Student: The target is a VOC family protein from Microbacteriaceae: MRSSLHHIGITVSNIDEAIRFYSAVSAGSATGPLIKSGPAVEAVTGASGAQIAQAFVTPAGGGAVIELLEYRGAPGDPIDPQPSRVGSCHAALIVADLDDALARAATLGVAPTSAPQVATQGPLEGWRYVYLIGPDEVRLELLEAPQPREHSVPHCPSRPHPATSAMLA

The starting minibinder is: MTAQQQELRDTLREVTKEAIKNGSSNDALAARALEVSKEVYGTENVDLDLKATDLGFIFFVYNKDTKILIVYWFPLKKLLAEIAAE

Structure prediction before any mutation:
Amino acid sequence: MRSSLHHIGITVSNIDEAIRFYSAVSAGSATGPLIKSGPAVEAVTGASGAQIAQAFVTPAGGGAVIELLEYRGAPGDPIDPQPSRVGSCHAALIVADLDDALARAATLGVAPTSAPQVATQGPLEGWRYVYLIGPDEVRLELLEAPQPREHSVPHCPSRPHPATSAMLA
Amino acid sequence: MTAQQQELRDTLREVTKEAIKNGSSNDALAARALEVSKEVYGTENVDLDLKATDLGFIFFVYNKDTKILIVYWFPLKKLLAEIAAE
């Protein structure tokens, strides 16, 4: 058995809002929320009487899931969302069509933080990527794999990968 | 996708195309979508929300019995192309 990533966990202030956002952007599904409490939850959180609402969002393409957690009764403070802060992290979702995913986000009133970029080096070279800001100011990255290169089509060789962009988020 | 999930997607796509052709309001579309979702799932325990713009339609369909939410997205341009091809 090999190690694999099961999920990315995101603590949110409103789990119902977060379920809708992450399910819509990923064109996926969700289970929950499940309300958890009791000694194990108190031990893990260090908070007496804590309740946790938990949900899992499964992107349409499968793979690792997004775990959403809302701490009820004793919620913590929001983190600083600036991407340059040491220890910050974000989830990255592979989407089949980046323009379509951006249309879904726009239907929810969410715009990307910049125009889509094309990675110019590294293991994601040729991938398109862009960032969204989700609930609670949590950054989310969207990725689109490069389209296979069309070889020698007589009338339309015209879909080159977009030129040059930095890979860094 | 399960057979039931596929049936719901297909049904919601057709209901949405009919709403466009008839000039139905988003509220009327959501009410009809809820009706068909209950029929496909075989339960009254369904919540539905619709977000719609000139880009397309997002349906959030929650089955309260299974506690599974499924999202269906129909881009407007694709719906219009399908209607035109009919």

Tutor: Every structure and every effect on binding discussed here is a computational prediction, not a measurement.

Student: The first variant changes V to I at position 71. The binder's V71, on strand 3, packs against target S23 and A24 and pairs its backbone with G28. What happens?

Tutor: Predicted binding is much weaker, and the binder has no reliable placement. Isoleucine is only one carbon larger, so space against this target helix may be tight.

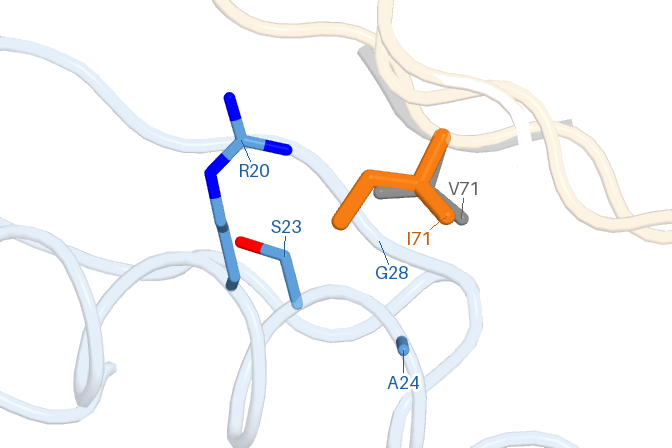
V to I at position 71, overlaid on the earlier pose near target R20, S23, A24 and G28, with the old side chain gray, the new one orange and target residues blue. In every panel, a dashed line is a polar contact in that particular model; some don't hold up in repeat predictions, and the text doesn't count them.

Student: What about L to P at position 55? This loop leucine touches target A103 and A106.

Tutor: The variant ranks far lower, with no dependable pose. Proline restricts the backbone and may distort the loop.

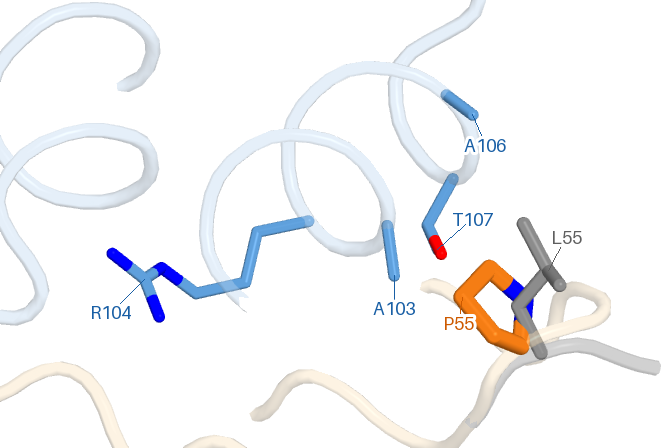
L to P at position 55, overlaid on the earlier pose near target A103, R104, A106 and T107.

Student: Next come D to S at position 49 and K to N at position 67. D49 forms a salt bridge with target R20, and K67 pairs its backbone with target G32.

Tutor: The modelled interaction gets much weaker, and the docking is uncertain. Serine cannot keep the salt bridge and asparagine is less suited to strands, so either could be responsible.

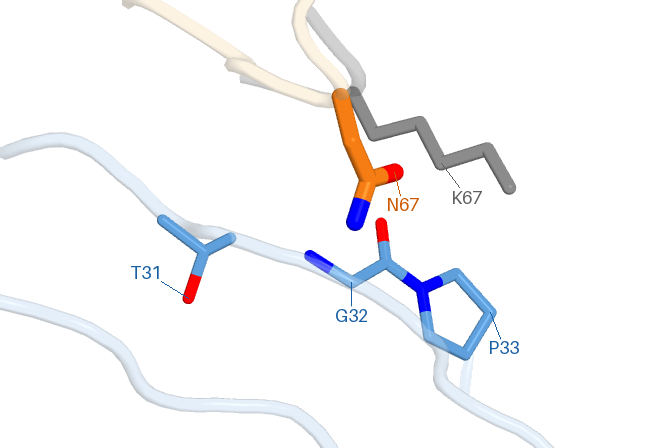
K to N at position 67, overlaid on the earlier pose near target T31, G32 and P33.

Student: And K to R at position 67 alone, where the lysine has that backbone bond to target G32?

Tutor: Predicted binding is stronger, making this the incumbent, the best design so far. R67 keeps the bond and also packs against G32. Its broad, flat tip may suit a surface that glycine leaves exposed.

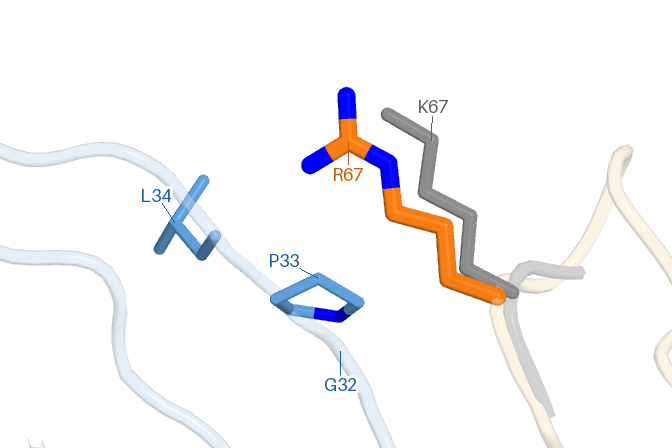
K to R at position 67, near target G32, P33 and L34.

Student: Now take W to N at position 73. The tryptophan hydrogen-bonds to target D100 and lies against D100, A103, R104 and T107.

Tutor: This ranks far below the incumbent and finds no convincing position. Asparagine can donate a hydrogen bond, but probably cannot cover the helix as the large ring does.

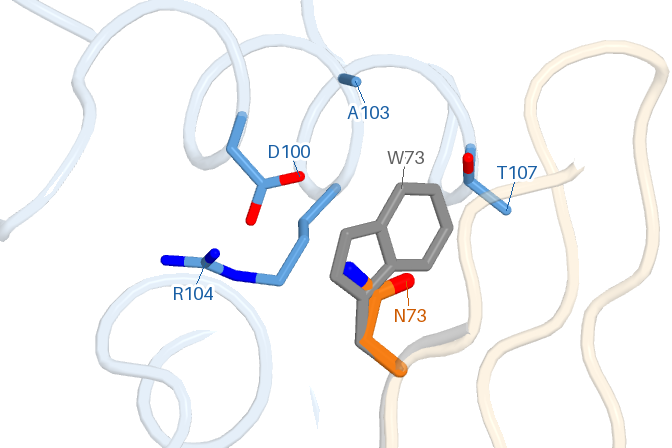
W to N at position 73, overlaid on the earlier pose near target D100, A103, R104 and T107.

Student: Suppose we combine V to H at position 71 with W to H at position 73. The valine meets target S23, A24 and G28, and the tryptophan spans D100 to T107.

Tutor: Predicted binding is far weaker. H71 touches A24 and A27 and bonds to G28's backbone, but leaves S23. H73 retains only A103 and R104. Poorer nonpolar packing is plausible at either site.

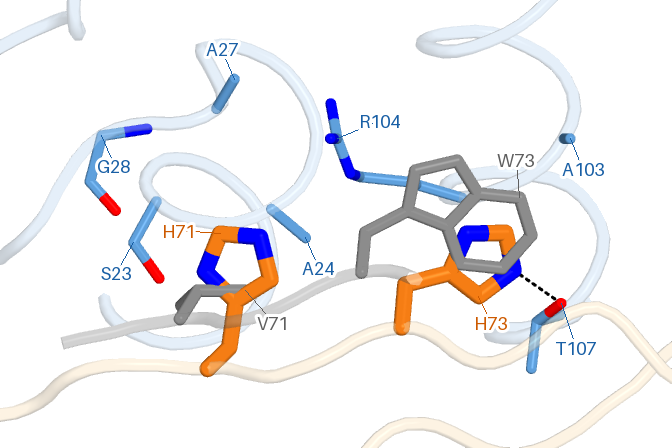
V to H at position 71 and W to H at position 73, near target S23, A24, A27, G28, A103, R104 and T107.

Student: How does T to Y at position 53 fare? On strand 1, the threonine rests against target T107.

Tutor: It ranks much lower. Y53 reaches A103 and A106 as well as T107, but binder I58 shifts from target L108 to A24, and binder W73 loses T107. The bulky ring seems to gain contacts at its neighbours' expense.

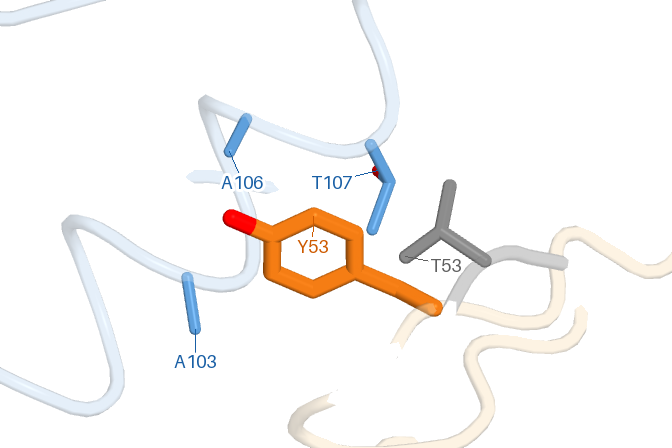
T to Y at position 53, near target A103, A106 and T107.

Student: Another variant has Y to S at position 62 and W to D at position 73. In the incumbent, Y62 hydrogen-bonds to target G32's backbone, while W73 covers the helix from D100 to T107.

Tutor: The modelled interaction gets weaker. S62 makes no lasting contact, and D73 touches only R104, forming a salt bridge. Binder T53 and I58 also lose target T107 and L108, respectively. The new charge pair apparently cannot offset these losses.

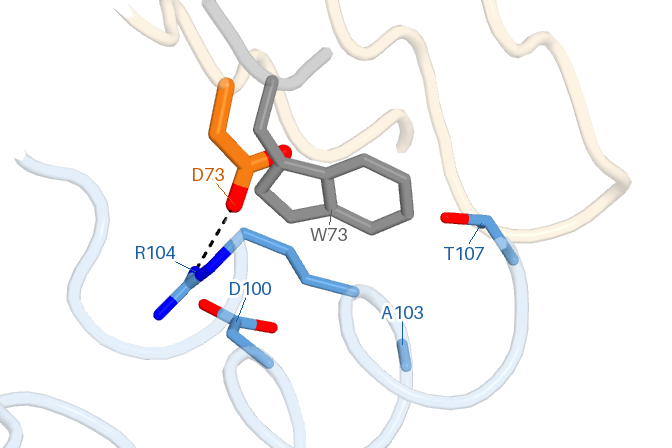
W to D at position 73, near target D100, A103, R104 and T107.

Student: What of F to M at position 60 with R to H at position 67? F60, on strand 2, packs against target R20, A24 and L108, and R67 lies along G32.

Tutor: The pair ranks far lower, leaving the pose unresolved. Methionine lacks the rigid ring and histidine lacks arginine's reach, but their effects cannot be separated.

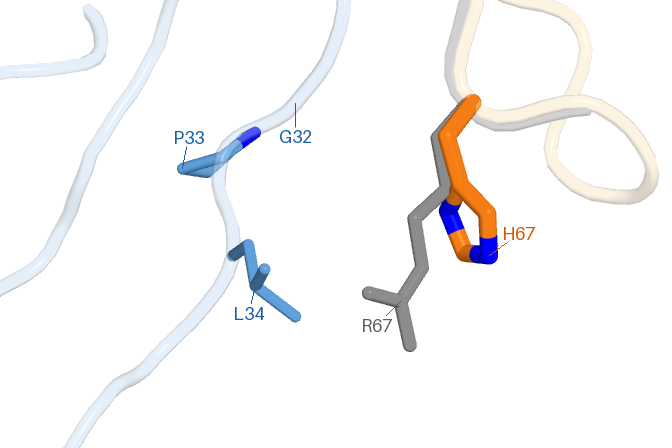
R to H at position 67, overlaid on the earlier pose near target G32, P33 and L34.

Student: Consider A to P at position 3 and L to A at position 79. Both sit in binder helices, without steady target contact.

Tutor: Predicted binding is much weaker. Neither new residue engages the target, so the contacts offer no explanation. Either replacement might unsettle the binder's own fold.

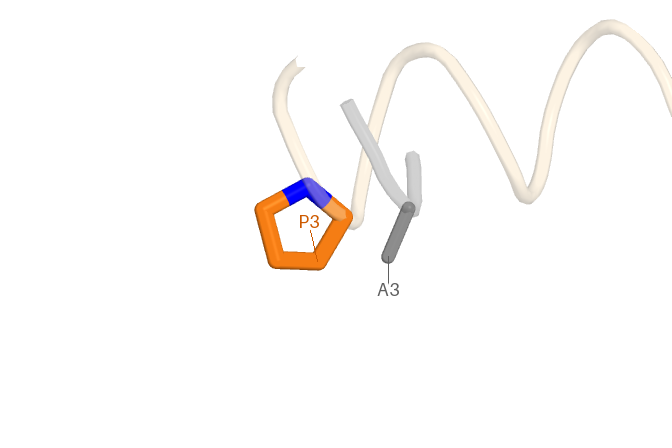
A to P at position 3, with no target residue close enough to draw.

Student: And F to Y at position 60, where the ring meets target R20, A24 and L108?

Tutor: The modelled interaction gets far weaker, with no trustworthy pose. The added hydroxyl may lack room or a hydrogen-bond partner in this largely nonpolar spot.

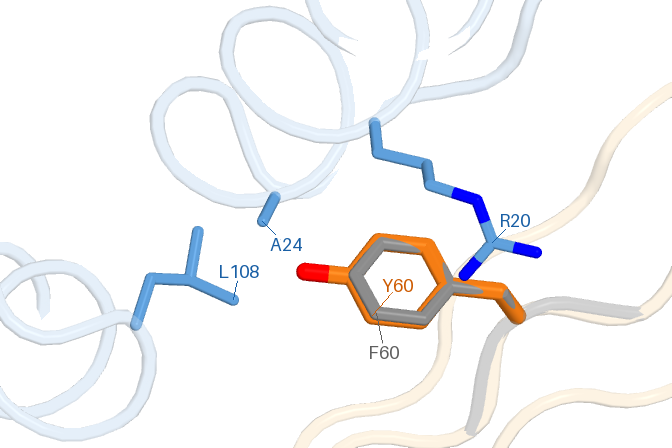
F to Y at position 60, overlaid on the earlier pose near target R20, A24 and L108.

Student: Next are I to M at position 58 and Y to R at position 62, both on strand 2. I58 touches target R104, T107 and L108, and Y62 bonds to G32's backbone.

Tutor: This ranks higher and becomes the incumbent, retaining R67. M58 trades L108 for A24, and R62 preserves the G32 bond. Binder W73 stops packing on target D100 but still hydrogen-bonds to it. Flexible methionine may fit well between the two target helices, though the gain could come from either replacement.

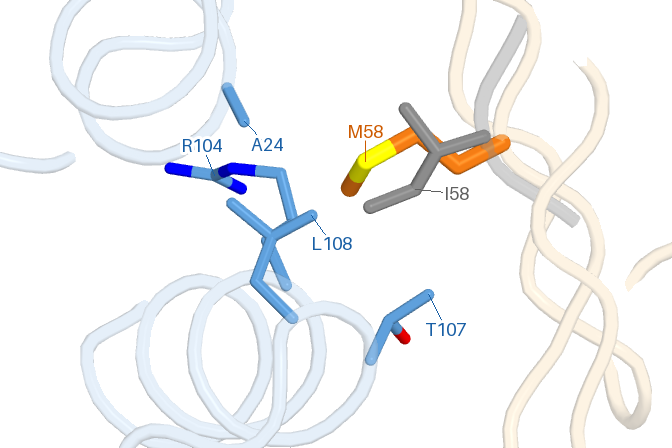
I to M at position 58, near target A24, R104, T107 and L108.

Student: What about W to Y at position 73 with K to T at position 78? W73 bonds to target D100 and covers A103, R104 and T107, while K78 has no steady contact.

Tutor: Predicted binding is weaker. Y73 touches only R104, and T78 stays clear. Binder R67 gains a bond to target P33's backbone, but binder L55 loses A103 and V71 loses its G28 pairing. The smaller ring is the likelier cause, though it is not isolated.

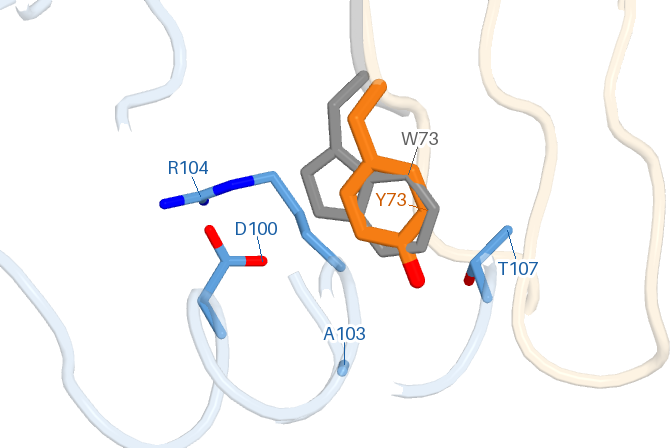
W to Y at position 73, near target D100, A103, R104 and T107.

Student: Then L to V at position 55 and M to E at position 58? L55 touches target A103, and M58 meets A24, R104 and T107.

Tutor: The ranking is about level, so the incumbent stays. V55 only grazes A103, while E58 packs on R104 and hydrogen-bonds to T107. Binder K51 picks up T107, and W73 trades T107 for packing on D100. Gains and losses may cancel.

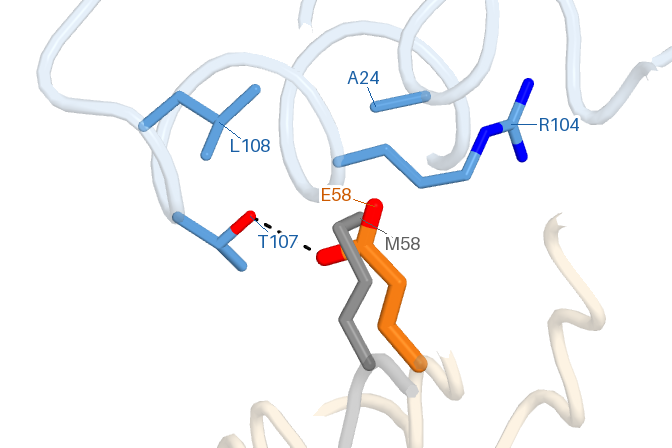
M to E at position 58, near target A24, R104, T107 and L108.

Student: Take D to E at position 10 with M to L at position 58. D10, in helix 1, has no steady contact, and M58 touches target A24, R104 and T107.

Tutor: Predicted binding is essentially unchanged. E10 remains away from the target, and L58 exchanges R104 for L108, seemingly an even trade.

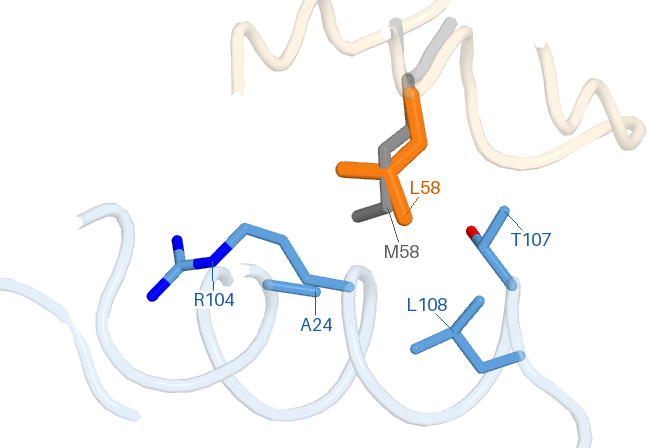
M to L at position 58, near target A24, R104, T107 and L108.

Student: And M to L at position 58 by itself, starting from those same methionine contacts?

Tutor: It ranks about the same, and M58 stays. Leucine again meets target A24, T107 and L108. This suggests that either nonpolar side chain serves, and that the replacement at position 10 matters little.

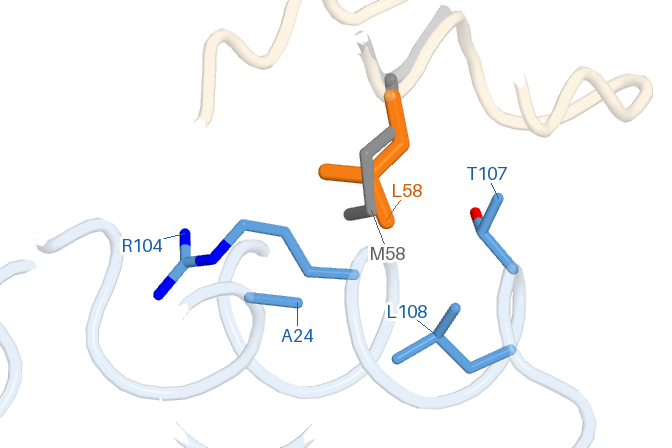
M to L at position 58 alone, near target A24, R104, T107 and L108.

Student: What about K to E at position 51 and I to V at position 70? K51, on strand 1, sits near the likewise positive target R20, and I70 packs against target S29.

Tutor: The modelled interaction gets stronger, and both replacements are kept. E51 packs against R20 and forms a salt bridge, while V70 only brushes G28 and S29. Turning repulsion into attraction is the likely reason, although neither replacement appears alone.

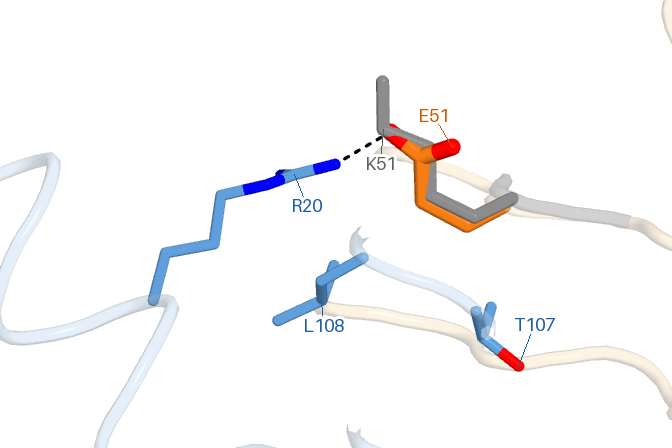
K to E at position 51, near target R20, T107 and L108.

Student: Which design is best overall?

Tutor: That last variant, which carries E51, M58, R62, R67 and V70. It ranks far above the start and has a confidently predicted interface. Its sequence is: MTAQQQELRDTLREVTKEAIKNGSSNDALAARALEVSKEVYGTENVDLDLEATDLGFMFFVRNKDTRILVVYWFPLKKLLAEIAAE

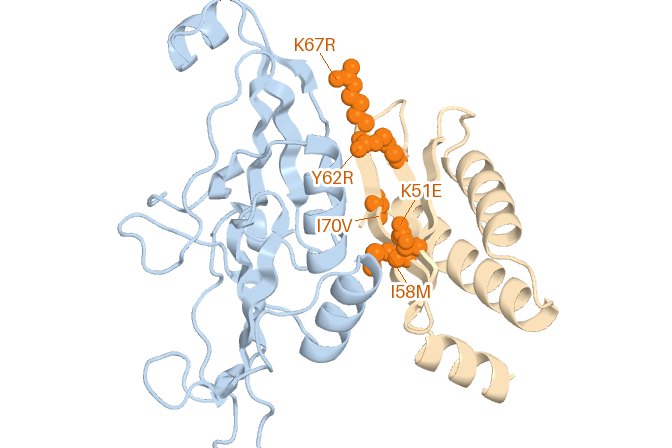
The final complex, with the target pale blue, the binder pale orange and side chains that differ from the start as orange spheres.

Student: So what does this target want from a binder?

Tutor: The predictions favor a strand whose backbone, at binder positions 67, 69 and 71, pairs with target G32, A30 and G28. Arginine is preferred to lysine at 67, and a long hydrogen-bond donor at 62 can also reach G32. Near target R20, they favor acidic side chains at binder positions 49 and 51, though this rests on paired replacements.

Against the target helices, they favor valine at binder position 71, phenylalanine at 60, threonine over tyrosine at 53, and tryptophan at 73, which supplies both broad packing and a bond to target D100. Binder position 58 is more forgiving, with methionine and leucine about equal.

They disfavor extra bulk at 53 or 71, a hydroxyl on the ring at 60, smaller residues at 73 and proline at 55. Even replacements away from the interface can make predicted binding much weaker, so the supporting helices deserve care too.